# Substitutions in a nanobody designed against a plasmid stabilization protein

Target, plasmid stabilization protein: MSLTYQLTLNRDAIKFVAKQERAVQERIRKSLLGLTVRPPVGDIRPMKGYDKRFRLRVGSYRILFEINHQEQVIYILAIDNRGDIY

Starting nanobody: EVQLVESGGRLVRTGGSLRLSCAASGFTFSSLSMGWFRQAPGKEREVVAAIERDEPITWHADFVKGRFTISRDNAKNTVYLQMNSLKPEDTAVYYCAANPWFIELGEEKFLYWGQGTQVTVSS

Structure prediction before any mutation:
């Protein structure tokens, strides 16, 4: 059984990335792939007040995600170009 | 240039399973994001699932979540749609599509389309 997690983005996150320049899209894609390996790669912080929710910093971008270890799936909930995704 | 050919559509009973395949011809398959769309009689075509160039990154529509799974095999230039727990509402022509960017959900963003394969789910 593979240790690589699956990753899915919600519709709004896909729309956000689709509006970015290609270089930004590639940077975000690479960073998302880093979340699918164990141990995960990147500047990952837990979100205060939420269980199983985390944020990943990619330059000025913030990626909000949840991890379901039983399903081995990472859910990308939001991507923002600001310091605050809450 | 990329050409896409779907296969695997057939009549199945409610609750059944079916795997659709989409074979691509072209030298850039591994650089393309892929999607599955469907169009039921009298309805607009809708996105079902999408997959990035890298297999672990996917999207599935809420109406198929937990039942359908998109996957790809770049060595075989093929994208798949595994359909489980089929319902009569899943009856449609299913289309494979591709675009050269990060995954997209709007049909207008897809540059290459297959001809479709009919899936019919009986009561």
């Amino acid at each position: 059984m593979s240790l690589t997690y699956q990753l899915t983005l919600n519709r709004d996150a896909i729309k956000f990335v689709a509006k970015q320049e290609r270089a930004v899209q590639e940077r975000i894609r690479k960073s998302l792939l880093g979340l699918t390996v164990r141990p995960p790669v990147g500047d990952i912080r837990p979100m205060k007040g939420y269980d199983k929710r985390f944020r990943l910093r990619v330059g000025s971008y913030r990626i909000l995600f949840e991890i379901n270890h039983q399903e081995q799936v990472i859910y990308i909930l939001a991507i923002d170009n600001r310091g605050d995704i809450y | 240039e990329v050409q896409l050919v779907e296969s695997g559509g057939r009549l199945v009973r409610t609750g059944g399973s079916l795997r659709l395949s989409c074979a691509a011809s072209g030298f850039t398959f591994s650089s393309l994001s892929m999607g599955w769309f469907r169009q039921a009689p009298g309805k607009e075509r809708e996105v079902v699932a999408a997959i990035e160039r890298d297999e672990p990154i996917t999207w599935h529509a809420d109406f198929v979540k937990g039942r359908f799974t998109i996957s790809r095999d770049n060595a075989k230039n093929t994208v798949y749609l595994q359909m489980n727990s089929l319902k009569p509402e899943d009856t449609a022509v299913y289309y494979c599509a591709a675009n050269p960017w990060f995954i997209e959900l709007g049909e207008e963003k897809f540059l290459y389309w297959g001809q479709g394969t009919q899936v019919t789910v009986s009561s």

The target site comprises a strand (Gln6 to Leu9), adjoining loop residues and a helical surface between Arg11 and Thr36. The nanobody's CDR2 hydrogen-bonds along the strand and forms salt bridges with Glu26 and Arg29, while CDR3 lays hydrophobic side chains against Leu9, Ile14 and Val17. Numbering is sequential along each chain and follows no antibody scheme. Every residue cited up to 36 is the target's, and every residue from 52 onward is the binder's.

All structures and binding outcomes here are computed, with no measurement behind them. Each step modifies the incumbent, the best design so far, and is judged against it.

## CDR2 at the strand and at Arg29

Step 1 makes Thr58Leu, where the threonine hydrogen-bonds through its backbone to target Leu7, Thr8 and Leu9. Under this substitution, predicted binding is better, and the variant becomes the incumbent. Leu58 keeps the bonds to Leu7 and Thr8 and adds no partner, so the contacts do not explain the gain.

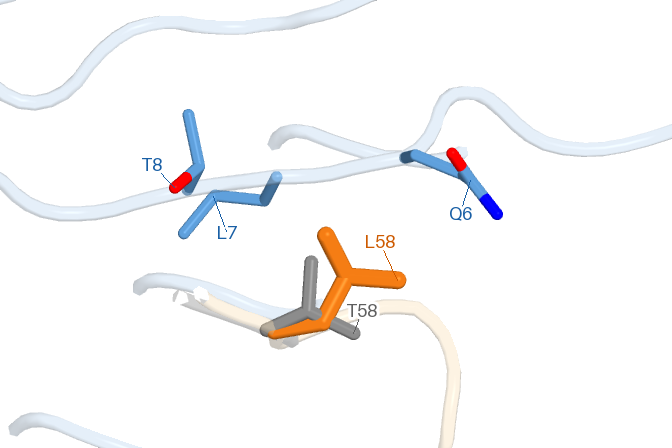
Thr58Leu near target Gln6, Leu7 and Thr8, with the old side chain gray, the new one orange and target residues blue. Throughout, dashed lines are the polar contacts of just the one model drawn; the description keeps to bonds found in a majority of the models.

Step 2, Asp54Lys, replaces an aspartate that pairs with target Arg29 and touches Leu33. The variant is predicted to bind far worse and is discarded. Lys54 puts a positive charge beside Arg29, and the repulsion probably outweighs a new salt bridge from binder Glu52 to that arginine.

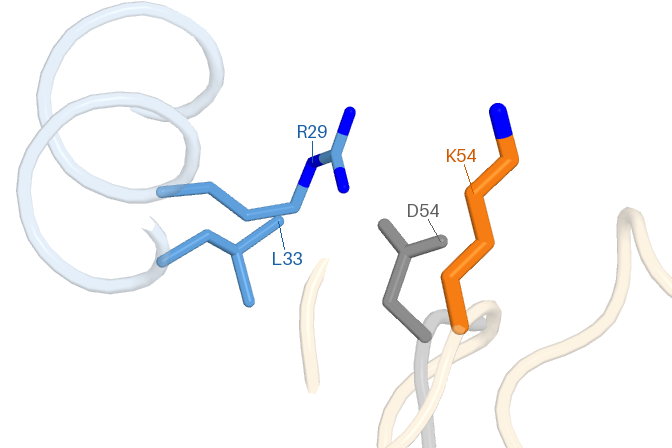
Asp54Lys beside target Arg29 and Leu33.

Step 3, Leu58Ala, shortens the residue whose backbone bonds to Leu7 and Thr8. The modelled grip on the target loosens, so leucine stays. Alanine preserves both bonds, which suggests that side-chain bulk or strand preference also matters here.

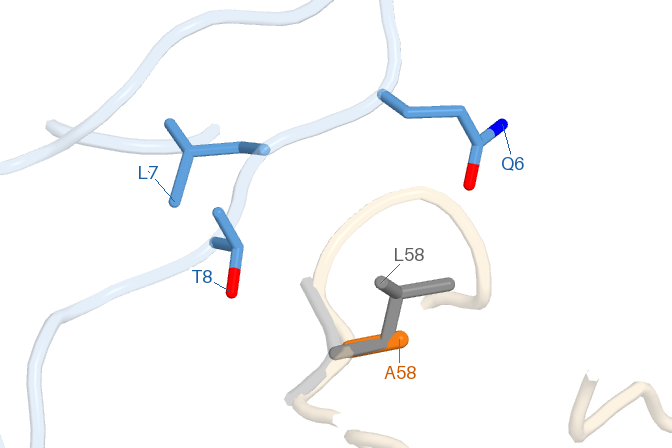
Leu58Ala along target Gln6, Leu7 and Thr8.

## The helical surface at Ile14 and Glu26

Step 4, Ile103Asn, alters a CDR3 residue resting on target Ile14. Predicted recognition of the target is far poorer than in the incumbent, which stands. The variant cannot be placed reliably on the target, plausibly because a polar amide is ill suited to this hydrophobic patch.

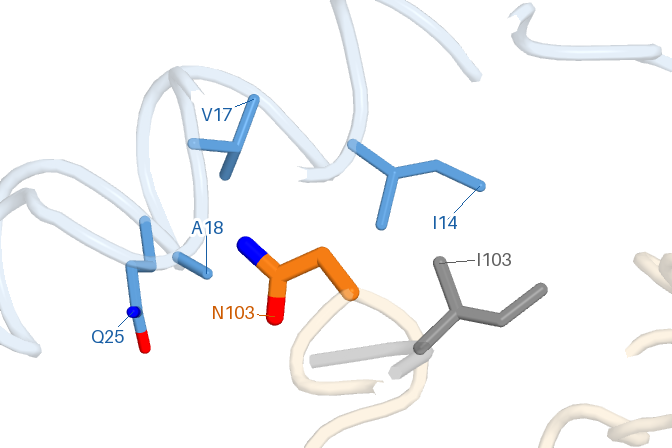
Ile103Asn with target Ile14, Val17, Ala18 and Gln25.

Step 5, Arg53Asn, removes an arginine that forms a salt bridge with Glu26 and lies against the like-charged Arg29. The substitution is computed to be strongly affinity-reducing and is dropped. No dependable binding geometry emerges, and losing the Glu26 pairing is a likely cause.

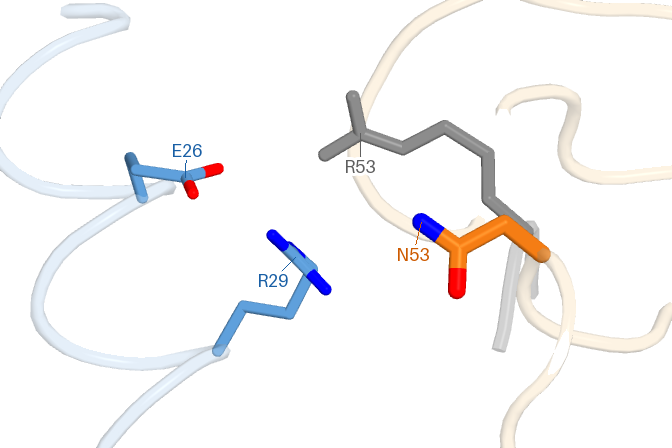
Arg53Asn near target Glu26 and Arg29.

## Contacts around Leu33 and Arg22

Step 6 combines Pro56Leu/Trp101Tyr. The proline touches Thr36 and shares a backbone hydrogen bond with Leu7, while the tryptophan leans on Arg22. The pair is expected to improve binding, and both are carried forward. Leu56 keeps the backbone bond and meets Thr4 and Leu33, and Tyr101 adds a hydrogen bond to its Arg22 contact. This step alone cannot apportion the credit.

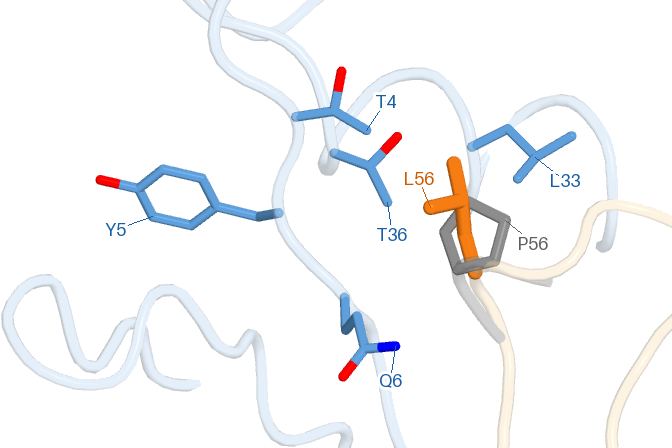
Pro56Leu among target Thr4, Leu33 and Thr36.

Step 7, Leu56Gly, deletes the side chain touching Thr4 and Leu33. Under this substitution, modelled binding is worse, and leucine is retained. Gly56 holds only the backbone bond to Leu7, and Tyr101 loses its hydrogen bond to Arg22. Reduced packing and a more flexible loop may both contribute.

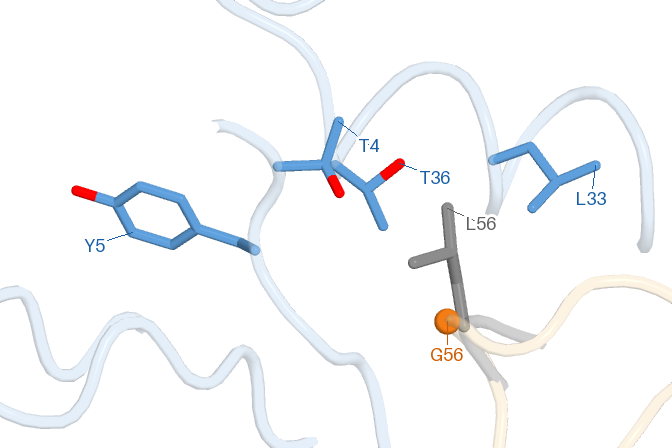
Leu56Gly with target Thr4, Tyr5, Leu33 and Thr36.

Step 8, Tyr101Gln/Phe102Met, replaces two rings, the first engaging Arg22 and the second Leu9, Val17, Gln25 and Arg29. The variant is predicted to bind worse and is set aside. Gln101 finds no lasting partner, Met102 keeps all but Leu9, and Ile103 leaves Ile14. Either substitution could be responsible.

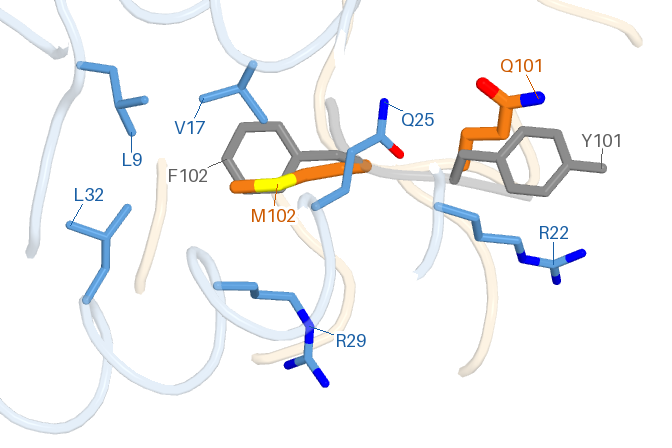
Tyr101Gln/Phe102Met facing target Leu9, Val17, Arg22, Gln25 and Arg29.

## CDR2 and the charged helical residues

Step 9, Asp54Ser, changes the residue that pairs with Arg29 and touches Leu33. The computed grip tightens, and serine enters the incumbent. Ser54 still touches Leu33, while binder Glu52 takes over the salt bridge to Arg29. A small neutral residue probably permits this exchange without the repulsion that lysine brings.

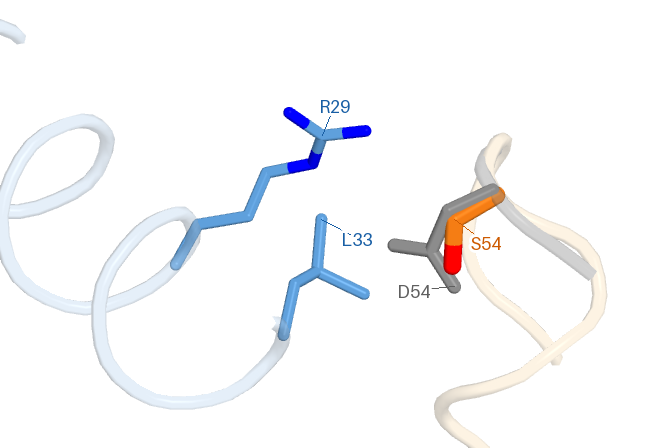
Asp54Ser beside target Arg29 and Leu33.

Step 10, Arg53Gly/Trp59Arg, replaces both the partner of Glu26 and a tryptophan lying across Arg11 and Ile14. Predicted recognition is far poorer than in the incumbent, and neither is kept. The variant has no trustworthy placement. A lost salt bridge, a lost ring and added positive charge near Arg11 are all plausible causes.

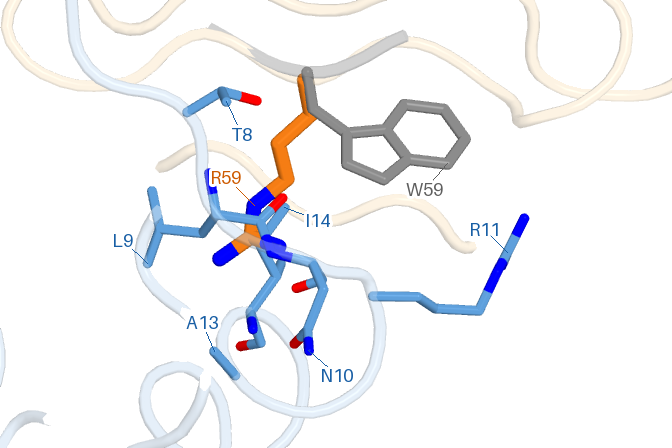
Trp59Arg, laid onto the earlier design's pose, near target Asn10, Arg11 and Ile14.

## CDR3 around Val17 and Ala18

Step 11, Ser54Ile/Ile103Tyr, enlarges residues that touch Leu33 and Ile14, respectively. The pair is annotated as affinity-reducing in the prediction and is dropped. Ile54 only grazes Arg29 and Leu33. Tyr103 trades Ile14 for Val17, Ala18 and Gln25, while Phe102 loses Val17 and Arg29. Gains elsewhere, including a salt bridge from Glu104 to Arg22, apparently do not compensate.

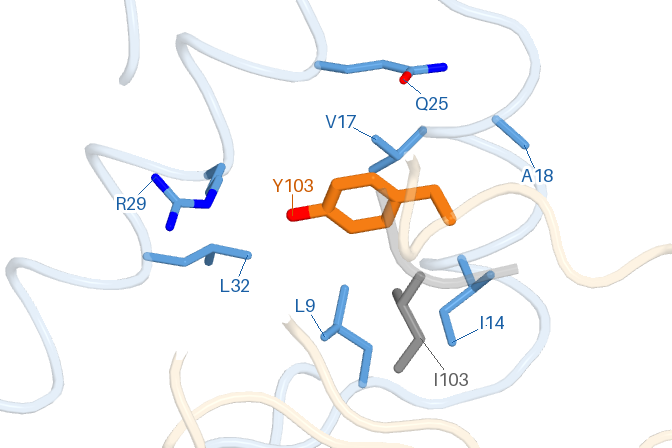
Ile103Tyr among target Ile14, Val17, Ala18 and Gln25.

Step 12, Ile103Phe, again replaces the isoleucine on Ile14. It is predicted to improve binding and is adopted. Phe103 retains Ile14 and reaches Val17, Ala18, Arg29 and Leu32. Its neighbour Phe102 shifts from Val17 and Arg29 to Ile14, and Glu104 pairs with Arg22. A ring without a hydroxyl seems to suit this largely nonpolar surface.

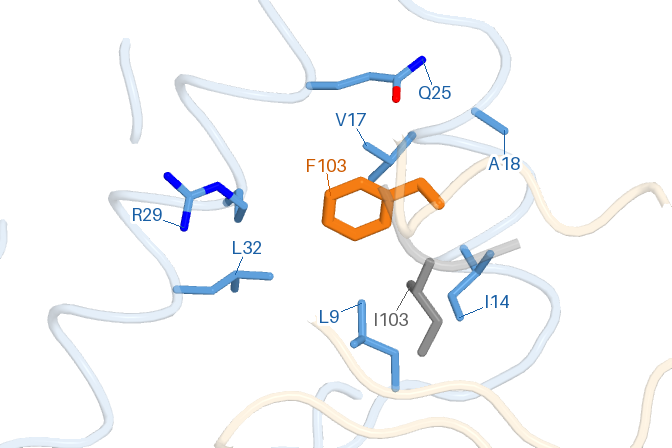
Ile103Phe among target Ile14, Val17, Ala18, Arg29 and Leu32.

## The aromatic residues along the helices

Step 13, Trp59Arg/Phe102Leu, removes one ring from Arg11 and Ile14 and another from Leu9 and Ile14. Under this pair, computed binding is far worse, and the incumbent stands. Arg59 still touches Ile14 but brings like charge close to Arg11. Leu102 contacts only Arg29, and Phe103 loses Ile14 and Ala18. Repulsion and disturbed packing may act together.

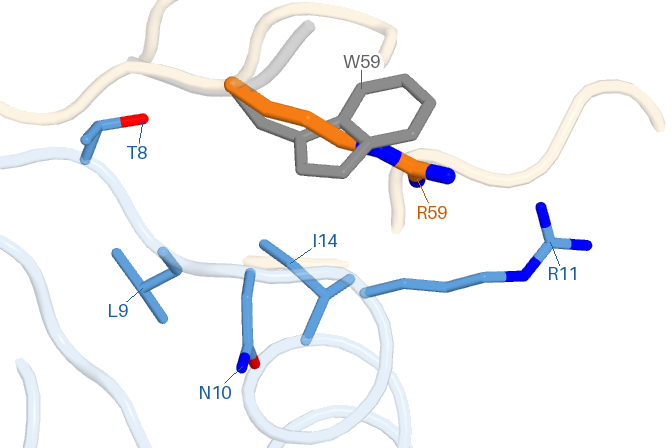
Trp59Arg near target Asn10, Arg11 and Ile14.

Step 14, Leu56Asn/Phe102Leu, changes the leucine on Thr4, Leu33 and Thr36 along with the ring on Leu9 and Ile14. The variant is expected to bind far worse and is rejected. Asn56 bonds to the backbone of Tyr5 and Leu7 but gives up the packing. Leu102 has no stable contact, Phe103 leaves Ile14, and Glu104 leaves Gln25. Phe102Leu, shared with the previous step, is a suspect but is not tested alone.

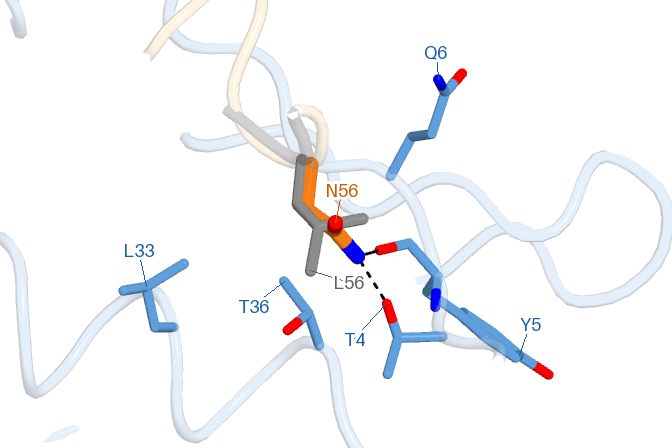
Leu56Asn with target Thr4, Tyr5, Leu33 and Thr36.

Step 15, Phe103Leu, replaces the ring spanning Ile14, Val17, Ala18, Arg29 and Leu32. The modelled grip neither tightens nor loosens appreciably, so phenylalanine stays. Leu103 touches only Ile14, but Phe102 returns to Val17 and Arg29, suggesting that the two neighbours can share this surface. Isoleucine makes similar contacts, so these do not explain why it ranks below phenylalanine.

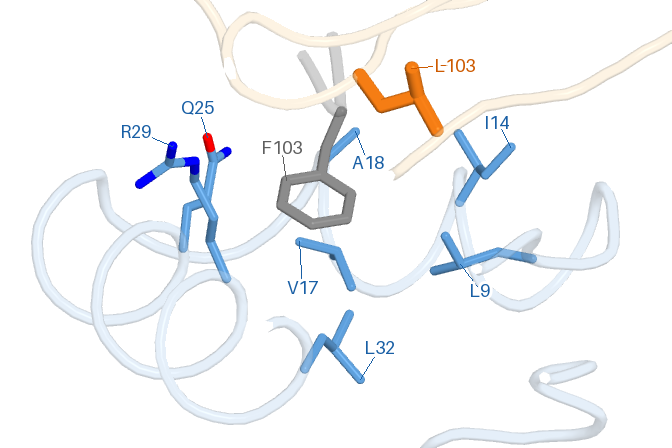
Phe103Leu facing target Ile14, Val17, Ala18, Arg29 and Leu32.

Step 16, Phe102Tyr, adds a hydroxyl to the ring on Leu9 and Ile14. Predicted recognition is poorer than in the incumbent, which is unchanged. Tyr102 moves to Val17, Gln25 and Arg29, while Leu56, Trp59 and Tyr101 lose Thr36, Arg11 and Arg22, respectively. The hydroxyl is probably hard to accommodate near Leu9.

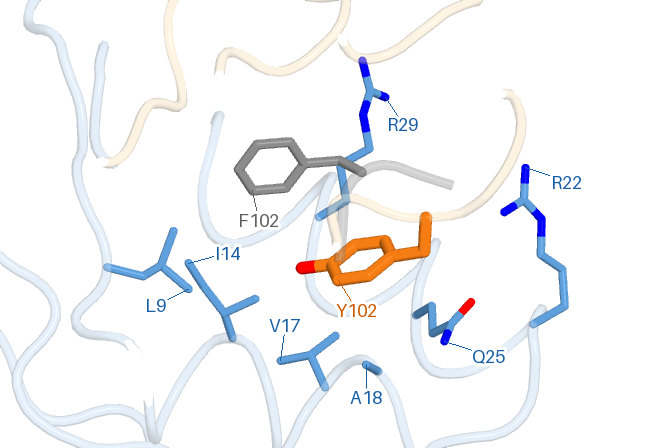
Phe102Tyr among target Leu9, Ile14, Val17, Gln25 and Arg29.

Step 17, Tyr101Trp, restores the starting residue where tyrosine rests on Arg22. The computed annotation is roughly affinity-neutral, and tyrosine remains. Trp101 makes the same contact, so either ring appears to serve. This hints that Pro56Leu matters more in step 6, although the background differs.

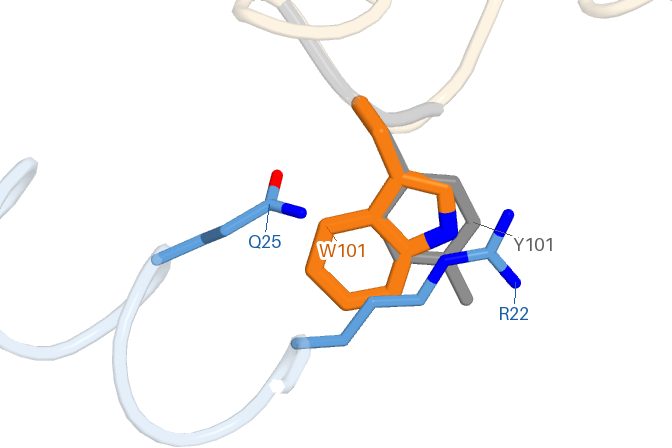
Tyr101Trp beside target Arg22 and Gln25.

## CDR2 along the target strand

Step 18, Leu58Val, alters the residue whose backbone bonds to Leu7, Thr8 and Leu9. It is predicted to make little difference to binding and is not adopted. Val58 keeps the Leu7 and Thr8 bonds and touches Gln6. With threonine and alanine both ranking below leucine, a branched, wholly nonpolar side chain seems preferred.

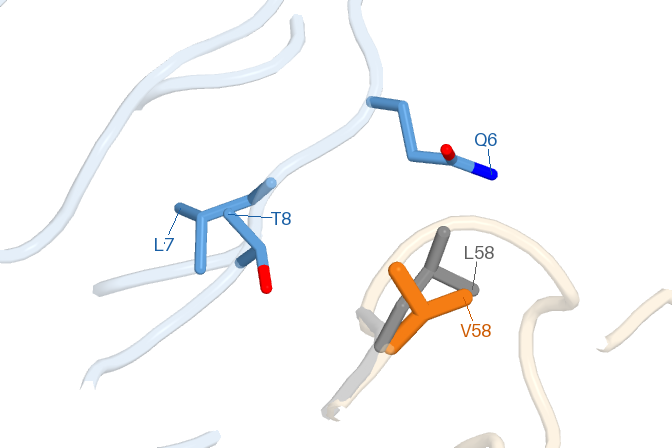
Leu58Val along target Gln6, Leu7 and Thr8.

Step 19 applies Leu56Gly to the present incumbent, whose leucine contacts Thr4, Leu33 and Thr36. Under this substitution, predicted binding is worse, and leucine stays. Only the backbone bond to Leu7 survives at this position, as in step 7, supporting a role for the side chain's packing.

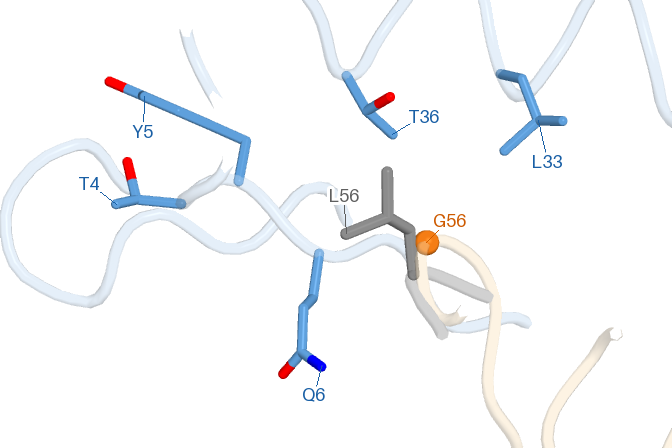
Leu56Gly near target Thr4, Leu33 and Thr36.

## The interface as a whole

The best design carries Asp54Ser/Pro56Leu/Thr58Leu/Trp101Tyr/Ile103Phe. It is predicted to bind far better than the starting nanobody, and its interface is modelled with confidence.

Best design: EVQLVESGGRLVRTGGSLRLSCAASGFTFSSLSMGWFRQAPGKEREVVAAIERSELILWHADFVKGRFTISRDNAKNTVYLQMNSLKPEDTAVYYCAANPYFFELGEEKFLYWGQGTQVTVSS

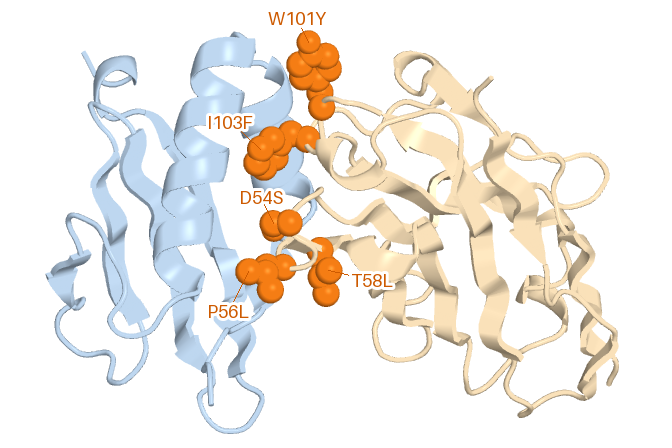
The final complex, with the target pale blue, the binder pale orange and side chains that differ from the start as orange spheres.

The predictions favor a CDR2 whose backbone pairs with the target strand, with leucine at 56 reaching Thr4, Leu33 and Thr36, and leucine or valine at 58. They favor Arg53 opposite target Glu26 and a small neutral serine at 54, which leaves Glu52 to pair with Arg29. In CDR3 they favor hydrophobic cover for Leu9, Ile14 and Val17, supplied by phenylalanine at 102 and phenylalanine or leucine at 103, with tyrosine or tryptophan at 101 against Arg22. Trp59 appears worth keeping, although it is replaced only alongside other substitutions.

The predictions disfavor positive charge at 54, loss of the arginine at 53, trimming 56 to glycine or 58 to alanine, and polar groups at 102 or 103.